User: The target is Kelch-like protein 7 from Nippostrongylus brasiliensis, named by orthology to a human protein.

Target sequence: MQRHRWCLGVTALNGIIYAVGGLDSTQRNCVAEMLDPRQGEWISLQSMMNRRYCFGLAAVNGLLYAAGGYDGSHILNSVEVYDPRACRWTTAQPMPKERWQAEAAVFRDQIVVVGGCDENEIDLPSAEMLTDNGWTFLPEMSVPRRFLGVVGVGGSLFAFGGRNGEGDLSSIEYLDFDTKQWEMSQACPYATKECLLRNHTLAMSPSLWNHQLEDPSCCSYSSISMRGQPV

Starting minibinder: MNFLEFETAEERVKAAYAFAKRVHRERNGTDDPENVSVDALADALVEIYRNSGKNESEAMRVMFQLGEKYGLSFEQMTRLRSDFLDRIA

A model of the two together, with the target as the first chain:
Amino acid sequence: MQRHRWCLGVTALNGIIYAVGGLDSTQRNCVAEMLDPRQGEWISLQSMMNRRYCFGLAAVNGLLYAAGGYDGSHILNSVEVYDPRACRWTTAQPMPKERWQAEAAVFRDQIVVVGGCDENEIDLPSAEMLTDNGWTFLPEMSVPRRFLGVVGVGGSLFAFGGRNGEGDLSSIEYLDFDTKQWEMSQACPYATKECLLRNHTLAMSPSLWNHQLEDPSCCSYSSISMRGQPV
Amino acid sequence: MNFLEFETAEERVKAAYAFAKRVHRERNGTDDPENVSVDALADALVEIYRNSGKNESEAMRVMFQLGEKYGLSFEQMTRLRSDFLDRIA
């Protein structure tokens, strides 16, 4: 990454790492870059149509979805899709709910966006998934969470950590597709990290790891965001 | 300083930054516009938090507005967030 950006989106798609949006000292909140690990260089892509930071980024069905975030004035519900084959961002259906400090993941081959905070400064327990019929709300989490981690593994959607009006959260909960209920988990905090490493999926939000870890060598996902820093 | 005295979020953001610059100048004896006291910015955010009825989301919104308006570095933003959260814990 050519510059270290705060609250950016990072994901992998077909062996390529994408770093999108975020805030840096140059205020380039719409920048998109890719890294082919075989070549070791960050390459600039077409910028997003909207400035975004603290938004959800996920790769699904060969496309990158950038959902919600903050543009410096408003909390967004807009969604953009990058097609690597066309080298172009296009507008997708907006979410019904404005969200920032939310997280995106893939759940049952669809993008989901979970938690965050809305324009009224309310921490959100809600989650939504983009289906063929548009965005639909999933069951609410047991607690509202912003700056959370989210991952889809084995038919379940995990949400963990984050923060709300009561402070830092250490809890983990998951939504099982079959039961359609969120359940607190005390059995899988370590397995969540292994699943993230195994799937090469969306890196955890830098804000989640900044909150709990200050040593970059202890967090593989913050090392991705640190590779582009000049020495 | 009472940041609720200001009518708009933009005015509060400017006031918080000006406060931090004064603190930096007083502590270091220099008026370098590129150097801002992250410590003083964190104190300003705590005051906004307390005066807004302990609205953390409002204080965090101001933090991001500071970062965008004044081009705070990644290290400054990370320290600012950490210091703010520690102080309201």

All structures and binding outcomes here are computed, not measured.

The first step is F64E/E68L/R81V, in the binder's helices 3 and 4. Would it hurt the predicted grip?

Model: The starting binder has no reliable placement, so its residues' contacts are unknown. Yes, predicted binding weakens. The variant cannot be placed either, leaving the cause open, and the starting design remains the current lead.

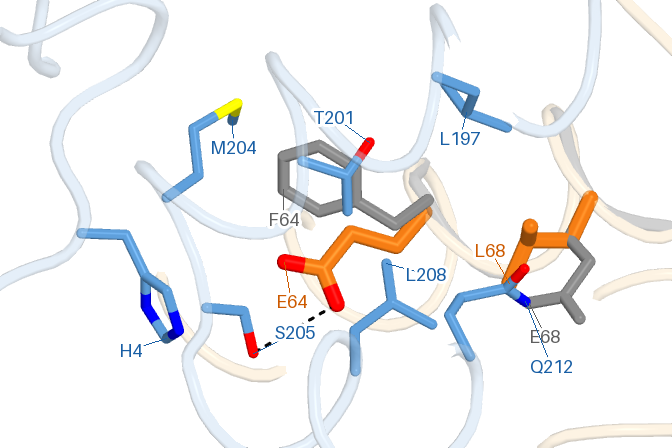
F64E/E68L near target H4, M204 and L208, with the old binder laid onto the new pose, old side chains gray, new ones orange and target residues blue. Dashes in these pictures mark polar contacts in a single prediction; the text counts only contacts that most of the models share.

User: Is the interaction likely to be reinforced by E68Q/Y70F in helix 3 together with L85A in helix 4?

Model: No, it is predicted to be undermined. A charge, a hydroxyl and some hydrophobic bulk disappear together, so no single swap takes the blame.

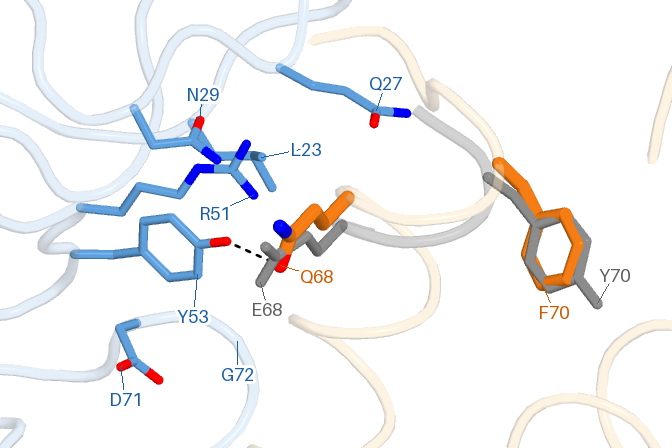
E68Q/Y70F near target L23, R51 and Y53.

User: With N55L/S57E/E68V, spanning a loop and helix 3, would you expect a stronger or weaker binder?

Model: Weaker, by prediction. All three variants so far replace binder E68, but always alongside other swaps, so its role is unresolved.

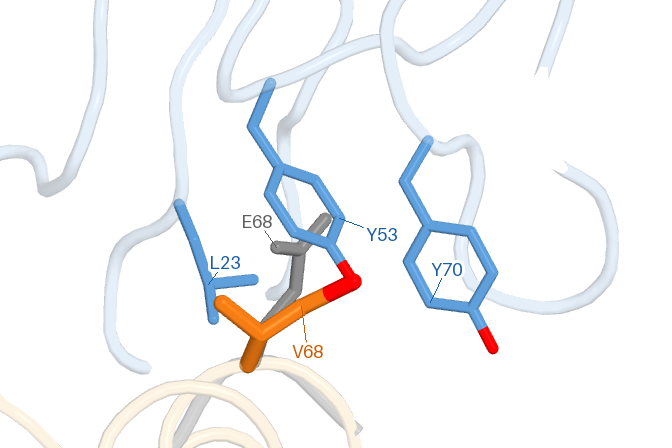
E68V near target L23, Y53 and Y70, with the old binder laid onto the new pose.

User: Would F64W alone, in helix 3, loosen the modelled hold?

Model: Yes, predicted binding weakens. The larger ring may be harder to accommodate, though the placement is too uncertain to tell.

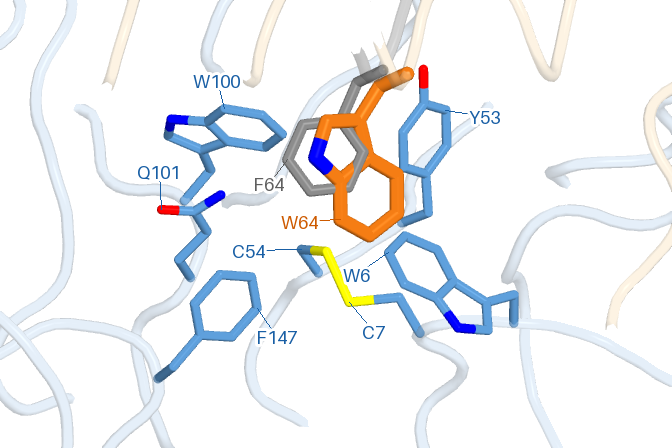
F64W among target W6, Y53 and W100.

User: Is E56W, also in helix 3, likely to strengthen the interaction?

Model: No, it is expected to suffer. Either losing the negative charge or adding a bulky ring could be responsible.

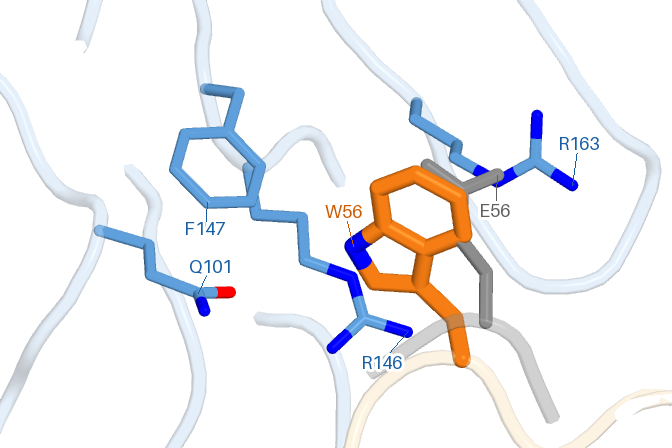
E56W near target R146, F147 and R163, with the old binder laid onto the new pose.

User: Would you call the loop variant L72F stronger or weaker in the predictions?

Model: Neither; its computed binding is comparable. One hydrophobic side chain may stand in for another, but the swap is not kept.

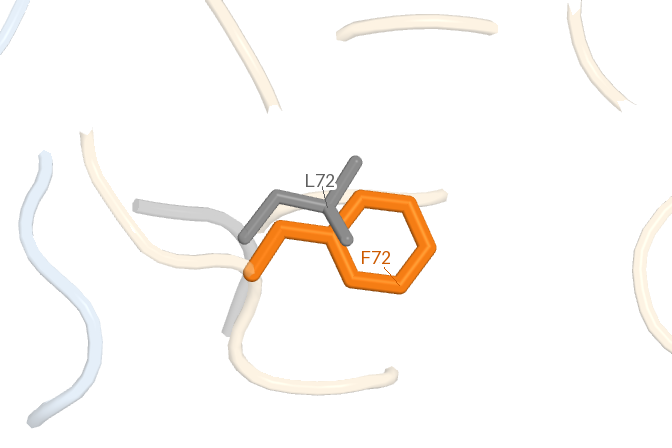
L72F, with no target residue close enough to draw.

User: Would G67S in helix 3 hurt the predicted grip?

Model: No, binding is expected to hold steady. A small polar side chain seems tolerated, and the current lead is unchanged.

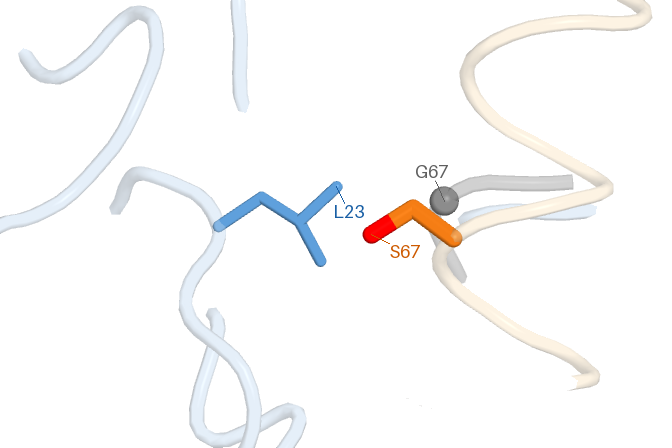
G67S beside target L23.

User: Is M60Y in helix 3 likely to reinforce the interaction?

Model: No, the prediction stays about level. Trading a flexible side chain for an aromatic one does not settle where the binder sits, and methionine stays.

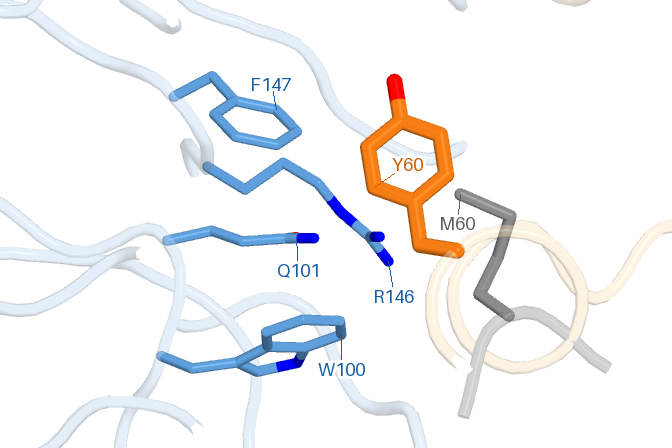
M60Y near target W100, R146 and F147.

User: If I88P were made in helix 4, would predicted binding be stronger or weaker?

Model: Neither; it is modelled as much the same and is not adopted. Proline disrupts helices, but may cost little so near the chain's end.

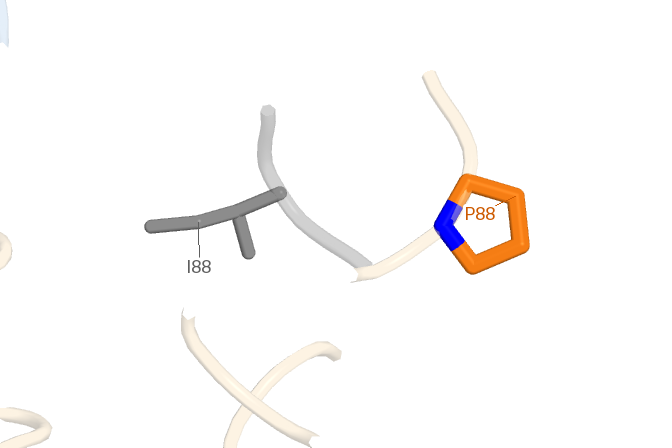
I88P, with the old binder laid onto the new pose and no target residue within drawing range.

User: Would N55L/F64H/F74Y, in a loop, helix 3 and helix 4 respectively, harm the modelled hold?

Model: Yes, predicted binding falls. There are no trustworthy contacts to explain why, and the swaps' effects cannot be separated.

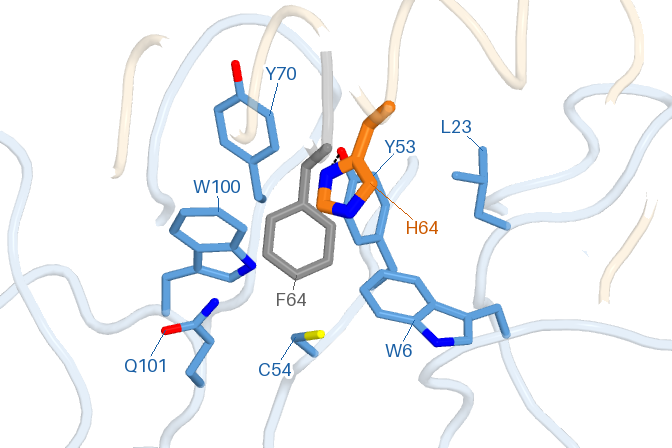
F64H among target W6, Y53, Y70 and W100.

User: Is S82N in helix 4 likely to firm up the interaction?

Model: No, this exchange of polar side chains is predicted to leave it about as is. The starting design is still the current lead.

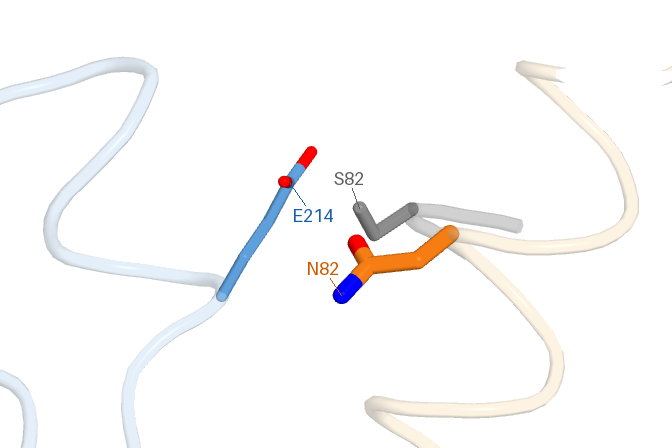
S82N near target E214.

User: Would you expect E58L, in helix 3, to give a stronger or weaker binder?

Model: Stronger, by prediction, and it becomes the current lead. The binder now takes a definite position, with its L58 against target E121. Removing a negative charge beside that glutamate plausibly relieves repulsion.

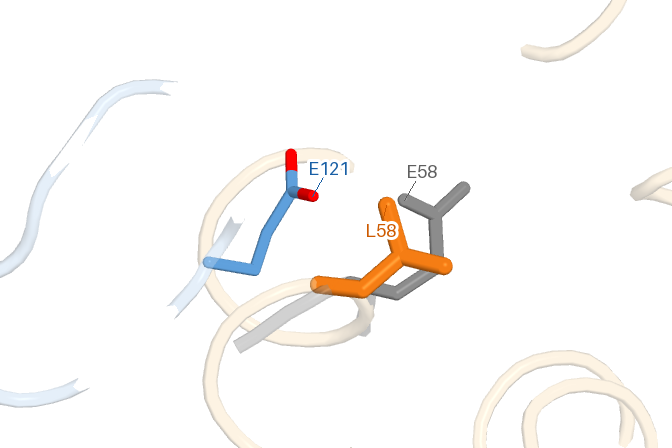
E58L beside target E121.

User: In this design, binder loop residue L72 just grazes target S25. Would L72N hurt the predicted grip?

Model: Yes, modelled binding weakens, so leucine stays. The asparagine makes no consistent target contact. Losing so faint a touch explains little; since phenylalanine is tolerated in the starting design, a hydrophobic residue here may support the binder's own fold.

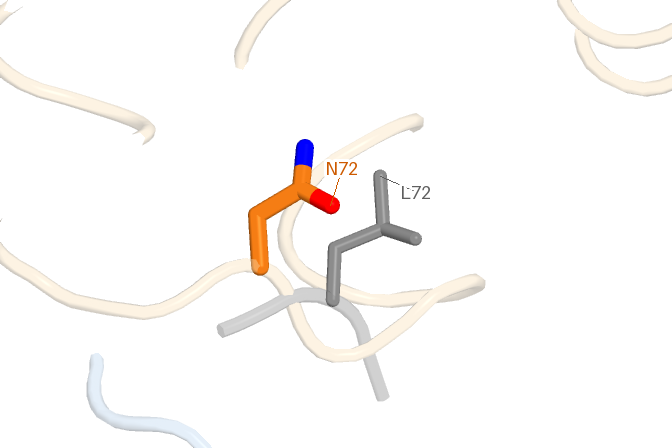
L72N, with no target residue near enough to show.

User: Binder Q65, in helix 3, rests against target Y70 and hydrogen-bonds to it. Is Q65N likely to reinforce the interaction?

Model: Yes, it is predicted to, and the swap joins E58L in the current lead. Binder N65 keeps both interactions with target Y70, so those alone do not explain the gain. The shorter amide may give up less flexibility on binding.

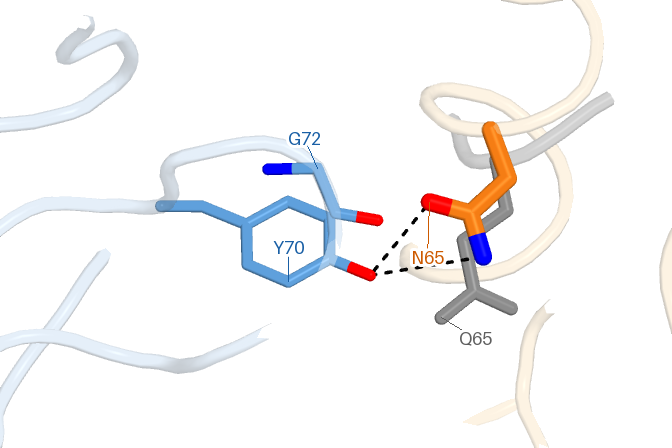
Q65N beside target Y70 and G72.

User: In binder helix 3, F64 lies against target W6, C7, Y53, C54 and W100, while E68 touches target L23, forms a salt bridge with R51 and hydrogen-bonds to Y53. Binder F74, in helix 4, meets target H4, R5 and W6. Would you expect F64I/E68N/F74Y to be stronger or weaker?

Model: Stronger in the predictions, and all three swaps enter the current lead. Binder I64 keeps target W6, Y53 and W100, leaves the cysteines and reaches Y70. Binder N68 loses the salt bridge but retains target L23 and Y53, adding a hydrogen bond to N29 and a backbone hydrogen bond with Q27. Binder Y74 keeps the same partners.

Elsewhere, binder S57 trades hydrogen bonds with target D123 and R146 for one with W100, which binder M60 now also touches. Binder N55 replaces L58 against target E121.

Compact isoleucine may fit the aromatic cluster better, and a short amide may suit the polar loop alongside it, but this step isolates neither effect.

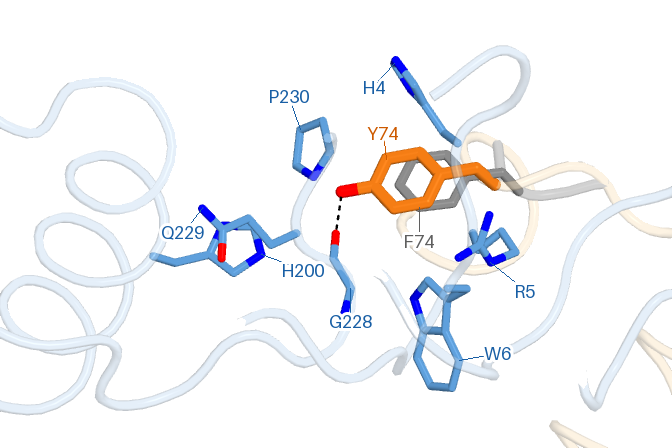
F74Y near target H4, R5 and W6.

User: In binder helix 3, E56 leans on target R146 and forms salt bridges with it and R163, while binder M60 contacts target W100 and F147. Binder L85, in helix 4, only brushes target R163. Would E56K/M60S/L85P hurt the modelled grip?

Model: Yes, predicted binding weakens sharply, and the variant is dropped. It no longer has a dependable placement. Lysine could repel the arginines, serine may be too small to cover the aromatic rings, and proline could distort helix 4; their shares are unknown.

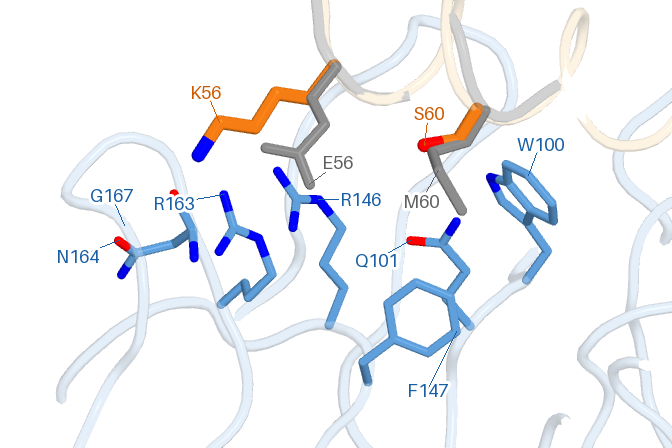
E56K/M60S near target W100, R146, F147 and R163, with the variant laid onto the earlier design's pose.

User: The current lead thus keeps E56 paired with those arginines. Its G67, in helix 3, skims target L23, and its R81, in helix 4, lies against target W6. Is E56S/G67M/R81D likely to reinforce the interaction?

Model: No, it is predicted to be severely undermined, and none of these swaps is kept. Binder S56 hydrogen-bonds to target R146, but both salt bridges vanish. Binder M67 contacts target W6 and L23, while binder D81 leaves W6 for hydrogen bonds to target S205 and S207.

Binder M60 and M77 gain contacts with target W6 and D24 respectively, but binder N68 loses its bond to target N29, and binder Y74 loses target W6. The added contacts apparently cannot offset the losses. Every tested replacement of E56 fares worse, suggesting that its charge matters, although only E56W tests the position alone.

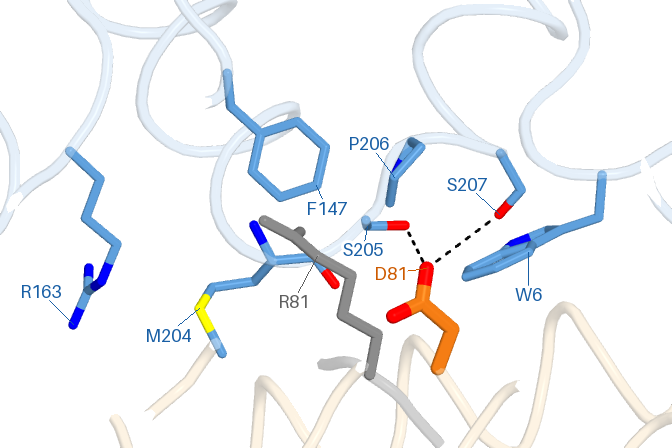
R81D near target W6, S205 and S207.

User: Binder A9, in helix 1, lightly touches target G72. With A9P, would you expect a stronger or weaker binder?

Model: Stronger, as modelled, making this the current lead. Binder P9 only grazes target E119, N120 and E121. However, target E121 gains a salt bridge from binder R12 and a hydrogen bond from binder N55, while binder S57 loses its bond to target W100. The benefit may be indirect, with proline's rigid backbone positioning helix 1 toward the acidic loop.

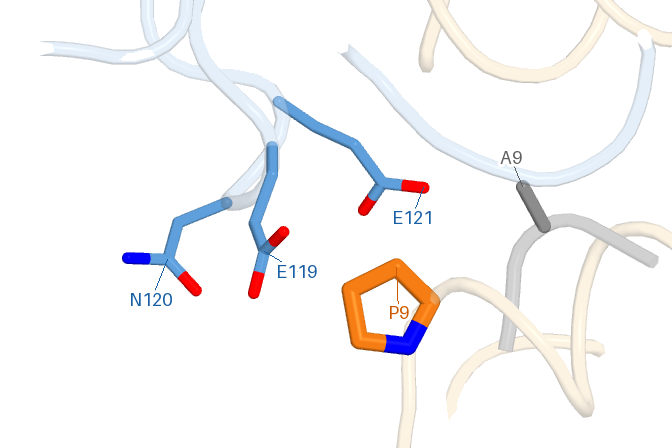
A9P near target E119, N120 and E121, with the old binder laid onto the new pose.

User: Which design comes out best overall?

Model: The one carrying A9P/E58L/F64I/Q65N/E68N/F74Y. It is predicted to bind far better than the start, with a confidently modelled interface.

Final sequence: MNFLEFETPEERVKAAYAFAKRVHRERNGTDDPENVSVDALADALVEIYRNSGKNESLAMRVMINLGNKYGLSYEQMTRLRSDFLDRIA

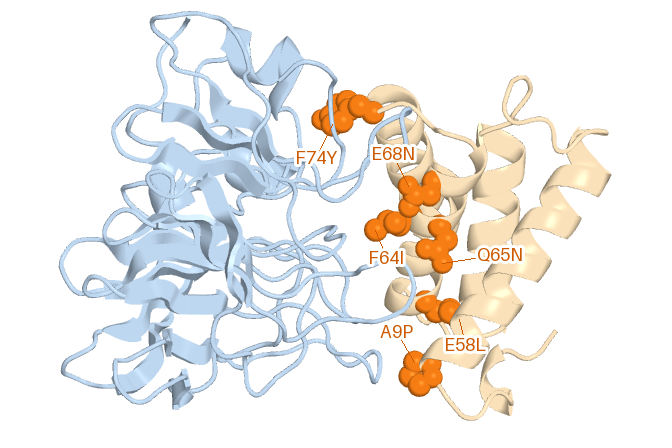
The whole final complex, with the target pale blue, the binder pale orange and side chains that differ from the start as orange spheres.

User: What does this target want from a binder?

Model: The predictions favor helix 3 lying across the target's loops with a hydrophobic center: binder M60 against target W100 and F147, and binder I64 among target W6, Y53, Y70 and W100. Binder R61 adds packing against target Y70, I75 and W100, while binder Y74, M77 and R81 gather around target W6 from helix 4.

Around that center, they favor matched polar groups. Acidic binder E56 pairs with target R146 and R163. Short amides at binder 65 and 68 hydrogen-bond to the target, the first to Y70 and the G72 backbone, the second to N29 and Y53. Target E121 is met by binder R12 and N55, in a design with an uncharged residue at 58 and proline at 9.

The predictions argue against tryptophan at binder 56 or 64 and asparagine at 72. They disfavor most strongly the combinations that remove the charge of binder E56 while also changing packing residues such as M60 or R81.